The target is a CYTH domain-containing protein from Pseudonocardiaceae, and the binder is an 83-residue minibinder.

Target sequence: MAVEIERKFLLGGEPDWSAVRPGSIRRIEFEQVYLRVTEAGEKRIRRRVCDGRVSYEYARLTTARDGVREVEEVEIDGARYDRLMDDRDDSRHVIRKTRTTFPWDDRLYEVDHITDPGSRACWLLEVQVTRPDDAVAIPRFLPVVREVTSEPAYRNAQIALG
Starting binder sequence: NDKEYLLLLIEQFLNIYESFRRRYRLYRRKVEAGDDSDELDDLFHKLGDEMFNLMKIYLLIRQQARRVRRDDDDDDDDDRRRR

Folding the sequences together gives this model.
């Protein structure tokens, strides 16, 4: 069980990556699928591609309040991923996104480019913090439009609704 | 509270570190045995992922530890002033 506290920001478009030291950037492609649930919370599986390597994850998440989630996440194999697809929540689209992660000062920043569902395509900055009200310095090269931490419409499970 | 959250972060770090150590021992044994398979490459990739996650948690631990130290210093000063 982990507790994740994060701040989320809508970006106007793709950041100028030349501002970041090239060796510090990590990119991960995700296919993220929400599963049917009978209790409160979310269940999801993800297929990750990083450096040409494929891996799979299963997670359960419970939102305590805006930006604060309890997360249980485990690695699974591809056979388990394929079986869990039978439990897919048909009301939600598959999320496809590319995550670009980079360090800046004392923090790790994650920029998600969500391309699917196309009707909800967007760029999001996510920053983990240790209190919901921490001051978050935003590198100036990031084209921030506004903070969306308290907007449910920008939760991935809601984006998946289309 | 802040101290309990710091302990939670440290526990997350230690859990990832234990997984990293187990995977490293397997990786090392395969290298020493002359293994050059896709499994070896997969282990190397997963070690890299775990190292990245350790860095991520370390940065959070560092931030939280500074907060805990500031709060302890302020509490001590308040006690001395009240006495």
């Amino acid at each position: 069980m982990a507790v994740e506290i994060e701040r989320k920001f809508l970006l106007g478009g793709e950041p100028d990556w030349s501002a970041v030291r090239p060796g510090s950037i990590r990119r991960i492609e995700f296919e993220q699928v929400y599963l049917r649930v009978t209790e409160a919370g979310e269940k999801r599986i993800r297929r990750r591609v990083c450096d040409g390597r494929v891996s799979y994850e299963y997670a359960r998440l419970t939102t305590a309040r805006d930006g604060v989630r309890e997360v249980e996440e485990v690695e699974i194999d591809g056979a388990r991923y394929d079986r869990l697809m039978d439990d897919r929540d048909d009301s939600r689209h598959v999320i496809r996104k590319t995550r670009t992660t980079f360090p800046w000062d004392d923090r790790l920043y994650e920029v998600d480019h969500i391309t699917d569902p196309g009707s909800r395509a967007c760029w999001l900055l996510e920053v983990q913090v240790t209190r919901p009200d921490d001051a978050v310095a935003i590198p100036r090269f990031l084209p921030v439009v506004r903070e969306v931490t308290s907007e449910p419409a920008y939760r991935n499970a809601q984006i998946a609704l289309g | 509270n802040d101290k309990e959250y710091l302990l939670l972060l440290i526990e997350q770090f230690l859990n990832i570190y234990e997984s990293f150590r187990r995977r490293y021992r397997l990786y090392r044994r395969k290298v020493e045995a002359g293994d050059d398979s896709d499994e070896l490459d997969d282990l190397f990739h997963k070690l890299g992922d775990e190292m990245f996650n350790l860095m991520k948690i370390y940065l959070l631990i560092r931030q939280q530890a500074r907060r805990v130290r500031r709060d302890d210093d302020d509490d001590d000063d308040d006690d001395r002033r009240r006495r």

Structures and outcomes alike are computed, not measured: each effect comes from comparing how a structure prediction model rates the interface before and after a change.

The first trial makes three changes to the binder: aspartate 2 to tryptophan, aspartate 42 to glutamine and histidine 45 to valine. Together they are predicted to weaken binding greatly, so the starting design remains the parent. In it, Asp2 on helix 1 forms a salt bridge with the target's Arg131, and His45 on helix 2 hydrogen-bonds to the backbone of target Cys50 and lies against Arg53. Asp42 has no steady contact. The variant is not placed with confidence, so its new contacts can't be read. Losing a negative charge opposite Arg131 probably hurts, but the three effects can't be separated.

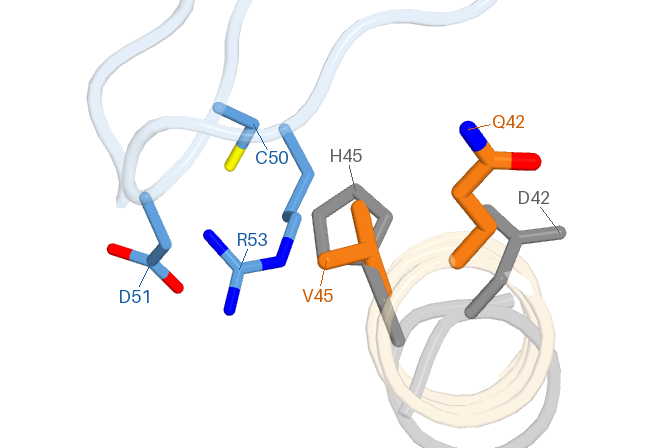
Histidine 45 to valine and aspartate 42 to glutamine near target Cys50, Asp51 and Arg53, with the old side chains gray, the new ones orange and the target blue. The close-ups each come from a single predicted structure, whose polar contacts are dashed; the text follows the consensus of the predictions, so the two can differ.

Trial 2 changes four helix 2 residues: aspartate 38 to tryptophan, glycine 48 to glutamate, aspartate 49 to tyrosine and leucine 60 to tyrosine. Predicted affinity falls steeply, and the parent is unchanged. There, Asp49 bridges two target arginines, Arg26 and Arg48, while Leu60 rests on Gln128, Val129 and Thr130. Asp38 touches nothing steadily, and Gly48 only grazes Arg26. Again the model gives no trustworthy placement. Tyrosine 49 cannot supply the lost negative charge, a likely part of the problem, though not one this set isolates.

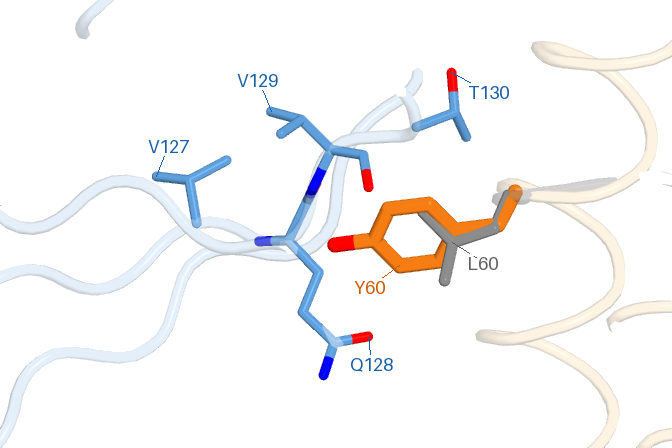
Leucine 60 to tyrosine, laid onto the earlier design's pose, near target Gln128, Val129 and Thr130.

In trial 3, tyrosine 5 becomes phenylalanine, aspartate 41 becomes lysine and glutamine 63 becomes histidine. The modelled interaction gets stronger, and all three changes are carried into the new parent. Phe5, on helix 1, keeps the tyrosine's contacts with target Val3, Ile5 and Thr130. Lys41 gives up a salt bridge with Arg53, but the neighboring Asp42 now makes one. His63 stays against Arg107 while losing hydrogen bonds to Arg107 and to the backbone of Asp106. The contact list shows as much loss as gain, so it does not explain the improvement or say which change brings it.

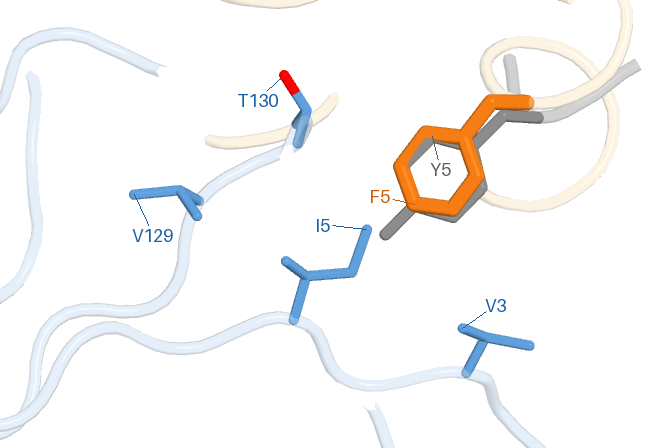
Tyrosine 5 to phenylalanine near target Val3, Ile5, Val129 and Thr130.

Trial 4 is a single change, phenylalanine 52 to tryptophan, in the middle of helix 2. It is expected to enhance affinity, and Trp52 joins the parent. The phenylalanine already lies against target Arg26, Thr101 and Leu108; the tryptophan keeps all three and adds Pro103. Its larger aromatic surface probably accounts for the gain, since nothing else in the binder changes.

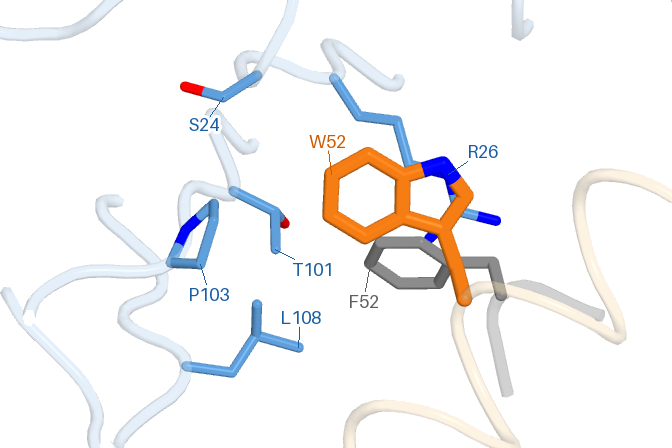
Phenylalanine 52 to tryptophan near target Ser24, Arg26, Thr101, Pro103 and Leu108.

Trial 5 also makes one change, leucine 59 to phenylalanine, one helical turn or so from Lys56. Predicted affinity stays about level, so the parent keeps its leucine. Leu59 touches target Asp106 and Arg107; Phe59 holds both and reaches Pro103, while Trp52 picks up Ser24 and Ile25. These extra contacts are evidently not enough, by themselves, to move the prediction.

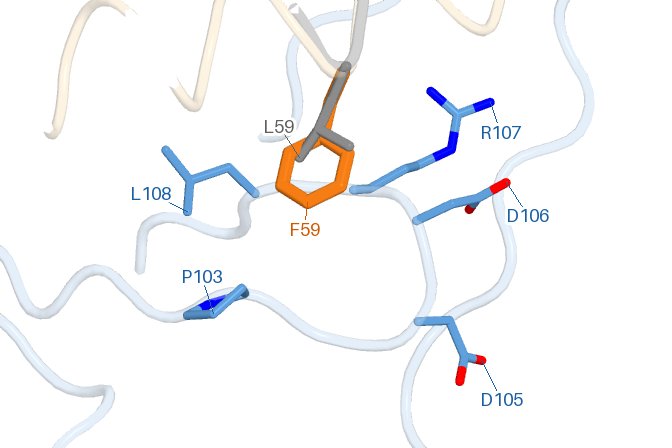
Leucine 59 to phenylalanine near target Pro103, Asp105, Asp106, Arg107 and Leu108.

Trial 6 repeats leucine 59 to phenylalanine and adds leucine 14 to glutamine, aspartate 72 to isoleucine and arginine 83 to phenylalanine. This combination is predicted to strengthen binding, and all four changes enter the parent. Phe59 again gains target Pro103, which Met55 now touches too, and Trp52 reaches Ile25. On helix 1, Phe5 and Leu8 let go of Val3. Residues 14, 72 and 83 have no steady target contact before or after. Because the phenylalanine alone makes little difference, the benefit seems to depend on the added changes, but the contacts don't show how.

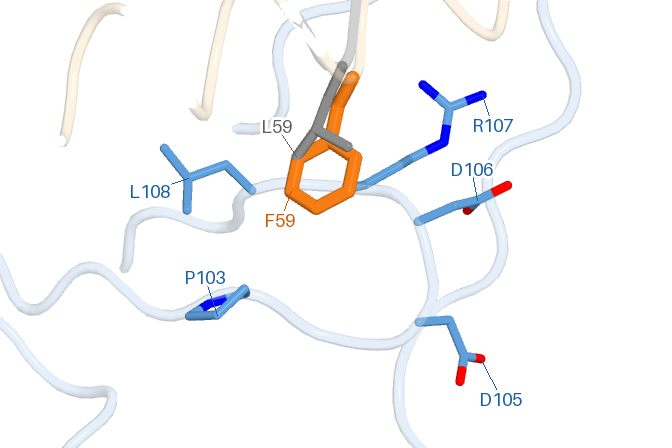
Leucine 59 to phenylalanine, in the four-change variant, near target Pro103, Asp105, Asp106, Arg107 and Leu108.

Trial 7 alters three contact residues on helix 2: aspartate 49 to glutamate, tryptophan 52 to isoleucine and histidine 63 to aspartate. The modelled interaction gets much weaker, and the parent stands. Glu49 keeps its salt bridge with target Arg48 but loses the one with Arg26. Ile52 retains only Arg26 out of the tryptophan's six neighbors. Asp63 gains a salt bridge with Arg107 but gives up the histidine's hydrogen bonds to Asp106. The shrunken contact at 52 is a plausible main loss, though the other two changes may share the blame.

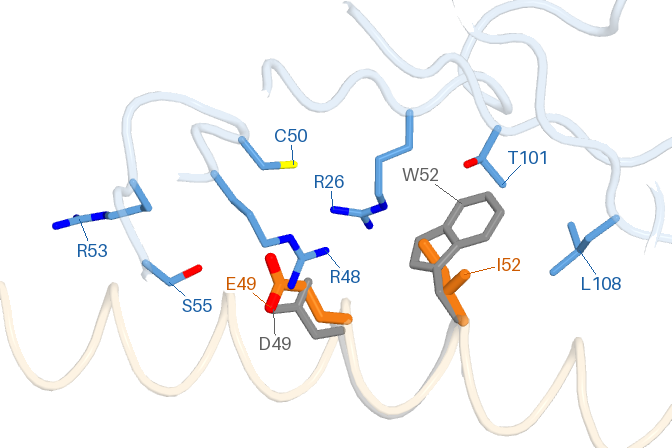
Tryptophan 52 to isoleucine and aspartate 49 to glutamate near target Arg26, Arg48, Arg53, Thr101 and Leu108.

Trial 8 combines phenylalanine 5 to glutamate, leucine 60 to glutamine and arginine 66 to proline. Together they are expected to reduce affinity severely; none is kept. In the parent, Phe5 covers target Ile5 and Thr130, Leu60 covers Gln128, Val129 and Thr130, and Arg66 forms a salt bridge with Asp106. The variant has no reliable placement. Proline tends to disrupt a helix and also removes the positive charge, so it is a strong suspect, but the trial cannot single it out.

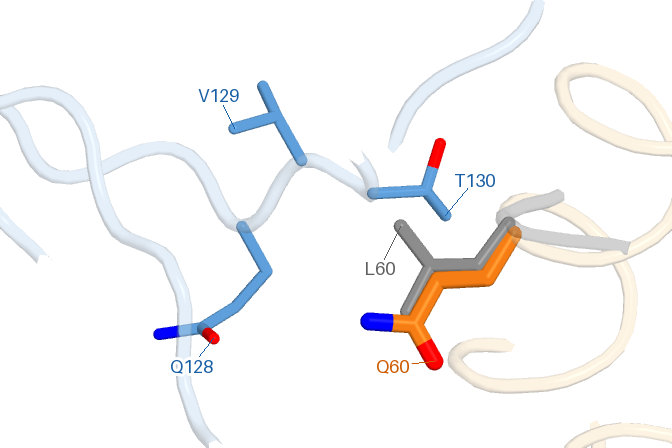
Leucine 60 to glutamine near target Gln128, Val129 and Thr130.

Trial 9 tests aspartate 2 to asparagine, phenylalanine 5 to tyrosine, aspartate 42 to threonine and leucine 60 to isoleucine. Predicted affinity drops a long way, and the parent is retained. This time the contacts can be read. Asn2 and Thr42 lose their salt bridges with target Arg131 and Arg53, keeping only slight contact. Tyr5 touches Thr130 but not Ile5, and Ile60 touches Gln128 but not Val129 or Thr130. Removing two negative charges opposite arginines probably contributes, alongside the reduced contact at 5 and 60.

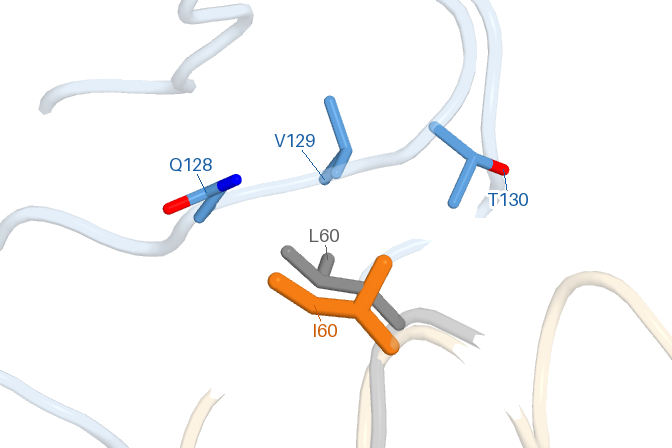
Leucine 60 to isoleucine near target Gln128, Val129 and Thr130.

Trial 10 isolates position 60, changing leucine to phenylalanine. Binding is predicted to weaken drastically, so Leu60 stays. The leucine sits against target Gln128, Val129 and Thr130, and with phenylalanine the model loses its confident placement of the binder. The larger ring may simply not fit here, in contrast to the gain from a bigger aromatic at 52.

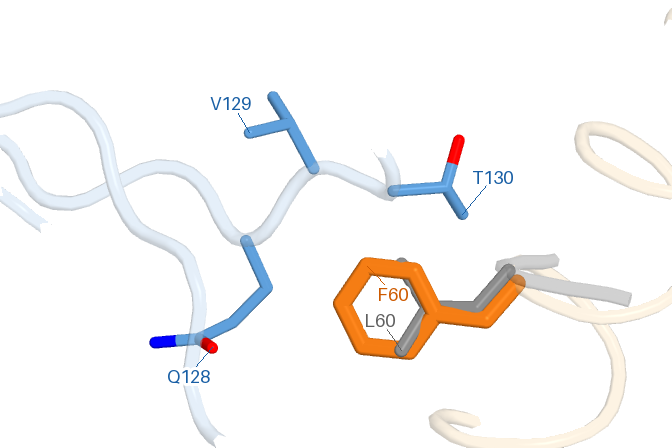
Leucine 60 to phenylalanine near target Gln128, Val129 and Thr130.

Trial 11 brings leucine 9 to histidine, histidine 45 to glutamine, aspartate 49 to histidine and tryptophan 52 to phenylalanine. The modelled interaction is far weaker, and the parent does not change. Leu9 has only a light touch on target Thr130, and His45 lies against Arg53. Asp49 pairs with Arg26 and Arg48, and Trp52 has the broadest contact of all. No new contacts can be trusted. Loss of the charge at 49 is a likely factor; phenylalanine 52 was workable in the starting design, so it is unlikely to explain the whole collapse.

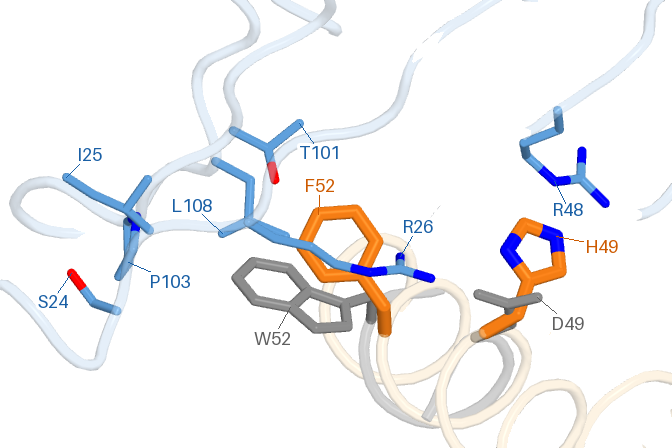
Tryptophan 52 to phenylalanine and aspartate 49 to histidine near target Arg26, Arg48, Thr101, Pro103 and Leu108.

Trial 12 replaces glutamine 64 with tyrosine, and nothing else. It is expected to reduce affinity greatly, leaving Gln64 in place. On helix 2, the glutamine both hydrogen-bonds to and rests against target Thr130. Tyrosine yields no dependable pose. Its bulk is the probable difficulty, as the smaller polar side chain already suits this spot.

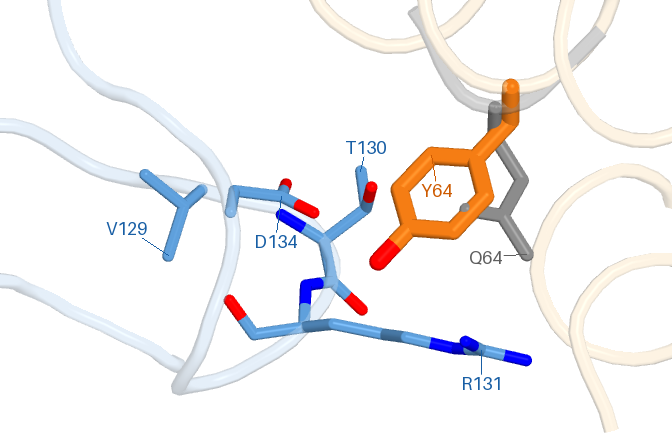
Glutamine 64 to tyrosine, laid onto the earlier design's pose, near target Val129, Thr130, Arg131 and Asp134.

Trial 13 reverses a charge near the end of helix 2, arginine 80 to aspartate. Predicted affinity is essentially unchanged, and the parent keeps its arginine. Neither side chain has a steady target contact, which fits the flat result.

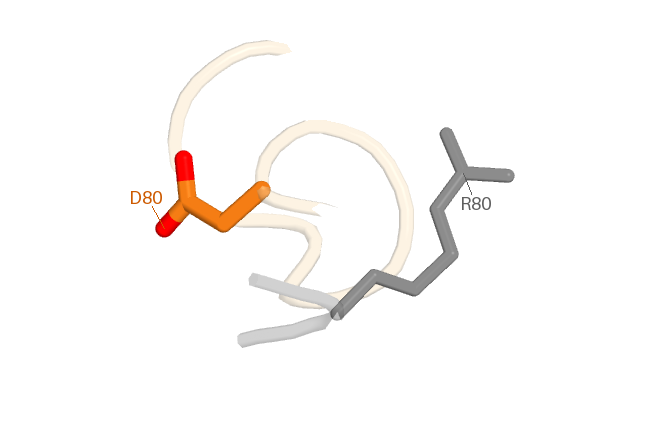
Arginine 80 to aspartate, with the old binder laid onto the new pose and no target residue close enough to be drawn.

Trial 14 changes phenylalanine 5 to tyrosine, methionine 55 to histidine and phenylalanine 59 to tyrosine. These are predicted to weaken binding markedly, and none is adopted. Tyr5 actually gains target Val3, including a hydrogen bond to its backbone, and Tyr59 gains one to Arg107. Yet residues 55 and 59 both leave Pro103, and Trp52 loses Pro103 and Ile25. More polar side chains may suit this greasy patch poorly; added hydrogen bonds evidently don't compensate.

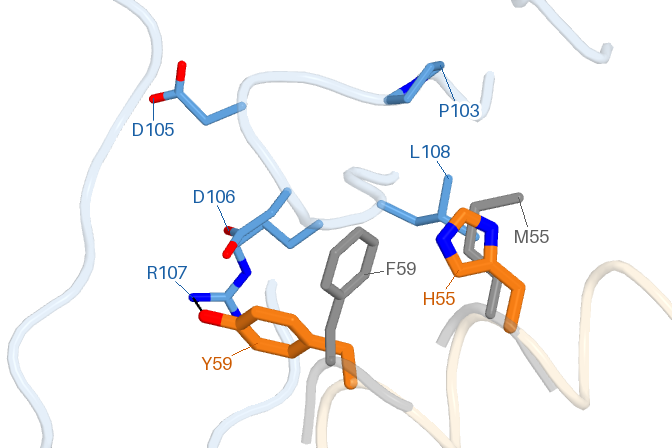
Phenylalanine 59 to tyrosine and methionine 55 to histidine near target Pro103, Asp105, Asp106, Arg107 and Leu108.

Trial 15 is lysine 56 to tryptophan alone. The modelled interaction weakens severely, so the lysine remains. Lys56 lies along target Leu108 and forms a salt bridge with Glu110. Tryptophan cannot replace that positive charge, and it is much bulkier; either could explain why the confident placement is lost.

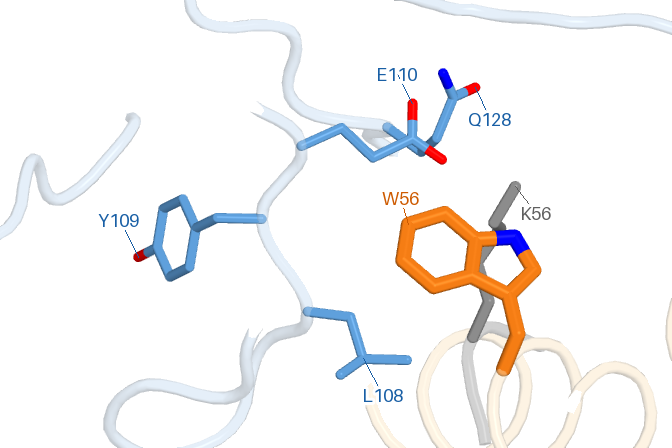
Lysine 56 to tryptophan near target Leu108, Tyr109, Glu110 and Gln128.

Trial 16 turns glycine 48 into asparagine. No real shift in affinity is predicted, and the glycine stays. Gly48 has no steady contact in the parent, while Asn48 lightly meets target Asp51. So slight a contact would not be expected to matter much.

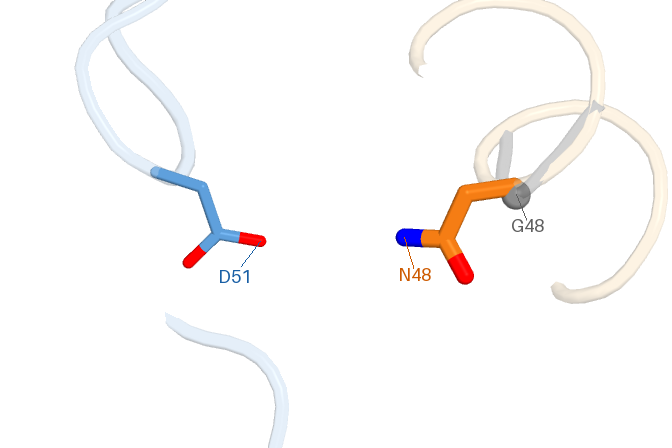
Glycine 48 to asparagine near target Asp51.

Trial 17 joins glutamate 11 to glutamine, methionine 55 to leucine, lysine 56 to arginine and phenylalanine 59 to leucine. Predicted affinity holds about steady, and the parent is left alone. Residue 11 touches nothing steadily. Leu55 trades target Pro103 for a light touch on Leu108. Arg56 stays on Leu108 but exchanges its salt bridge with Glu110 for a hydrogen bond to Gln128. Leu59 drops Pro103 and gains Leu108. These conservative swaps keep the size and charge broadly similar, which probably explains the tolerance.

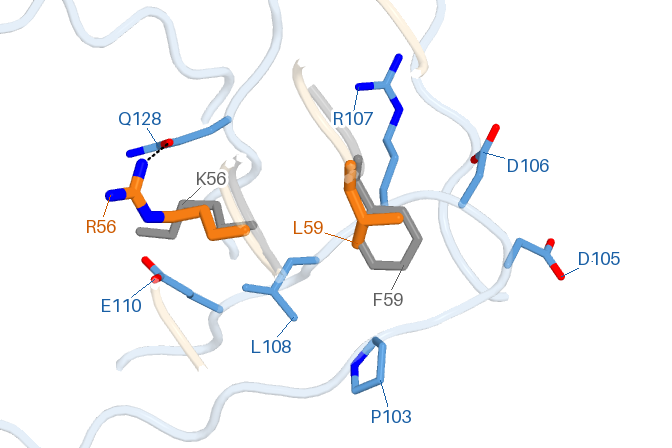
Phenylalanine 59 to leucine and lysine 56 to arginine near target Pro103, Asp106, Arg107, Leu108, Glu110 and Gln128.

Trial 18 comprises phenylalanine 5 to leucine, methionine 55 to isoleucine and leucine 60 to glutamate. Predicted affinity falls heavily, and the parent survives intact. Leu5 loses target Ile5, Ile55 loses Pro103, and Glu60 keeps only faint contact with Gln128 and Thr130. Trp52 also withdraws from Ile25 and Pro103. A charged side chain in place of the greasy Leu60 is a likely cause, though not a proven one.

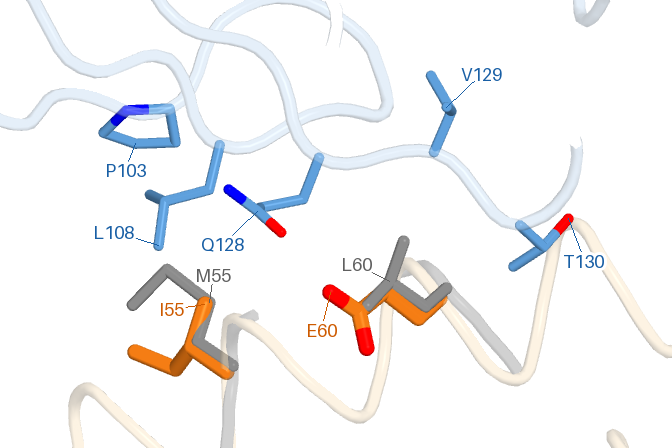
Leucine 60 to glutamate and methionine 55 to isoleucine near target Pro103, Leu108, Gln128, Val129 and Thr130.

The best design overall is therefore the one from trial 6, with a much stronger predicted interaction than the start. It carries phenylalanine 5, glutamine 14, lysine 41, tryptophan 52, phenylalanine 59, histidine 63, isoleucine 72 and phenylalanine 83.

Final binder sequence: NDKEFLLLLIEQFQNIYESFRRRYRLYRRKVEAGDDSDELKDLFHKLGDEMWNLMKIYFLIRHQARRVRRDIDDDDDDDRRRF

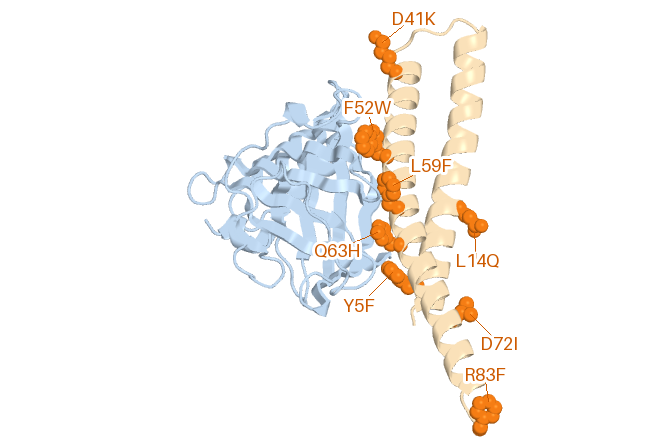
The whole final complex, with the target pale blue, the binder pale orange and the side chains that differ from the start shown as orange spheres.

What the predictions favor is a long helix 2 with a greasy center and charged flanks, supported by helix 1. Position 52 wants a large aromatic: tryptophan beats phenylalanine in a direct comparison, spreading over target Arg26, Thr101, Pro103 and Leu108. Position 60 wants leucine against Gln128, Val129 and Thr130. Phenylalanine fails there alone, and tyrosine, glutamine, isoleucine and glutamate all appear in failed combinations. Position 64 favors glutamine at Thr130 over bulky tyrosine. Position 56 needs a long, positively charged side chain near Leu108 and Glu110: tryptophan fails alone, while arginine is tolerated in a combination.

Position 59 is more forgiving, accepting leucine or phenylalanine. At position 5, phenylalanine is the choice in the best design, but its alternatives were only tried alongside other changes. The same doubt covers the acidic residues 2, 42 and 49, which face target arginines 131, 53, 26 and 48; keeping them negative looks prudent, as does keeping Arg66 opposite Asp106. Avoid oversized side chains at 60 and 64, and be wary of charge at 60 or proline within helix 2. Positions 48 and 80 tolerate the single changes tried, so they offer little leverage.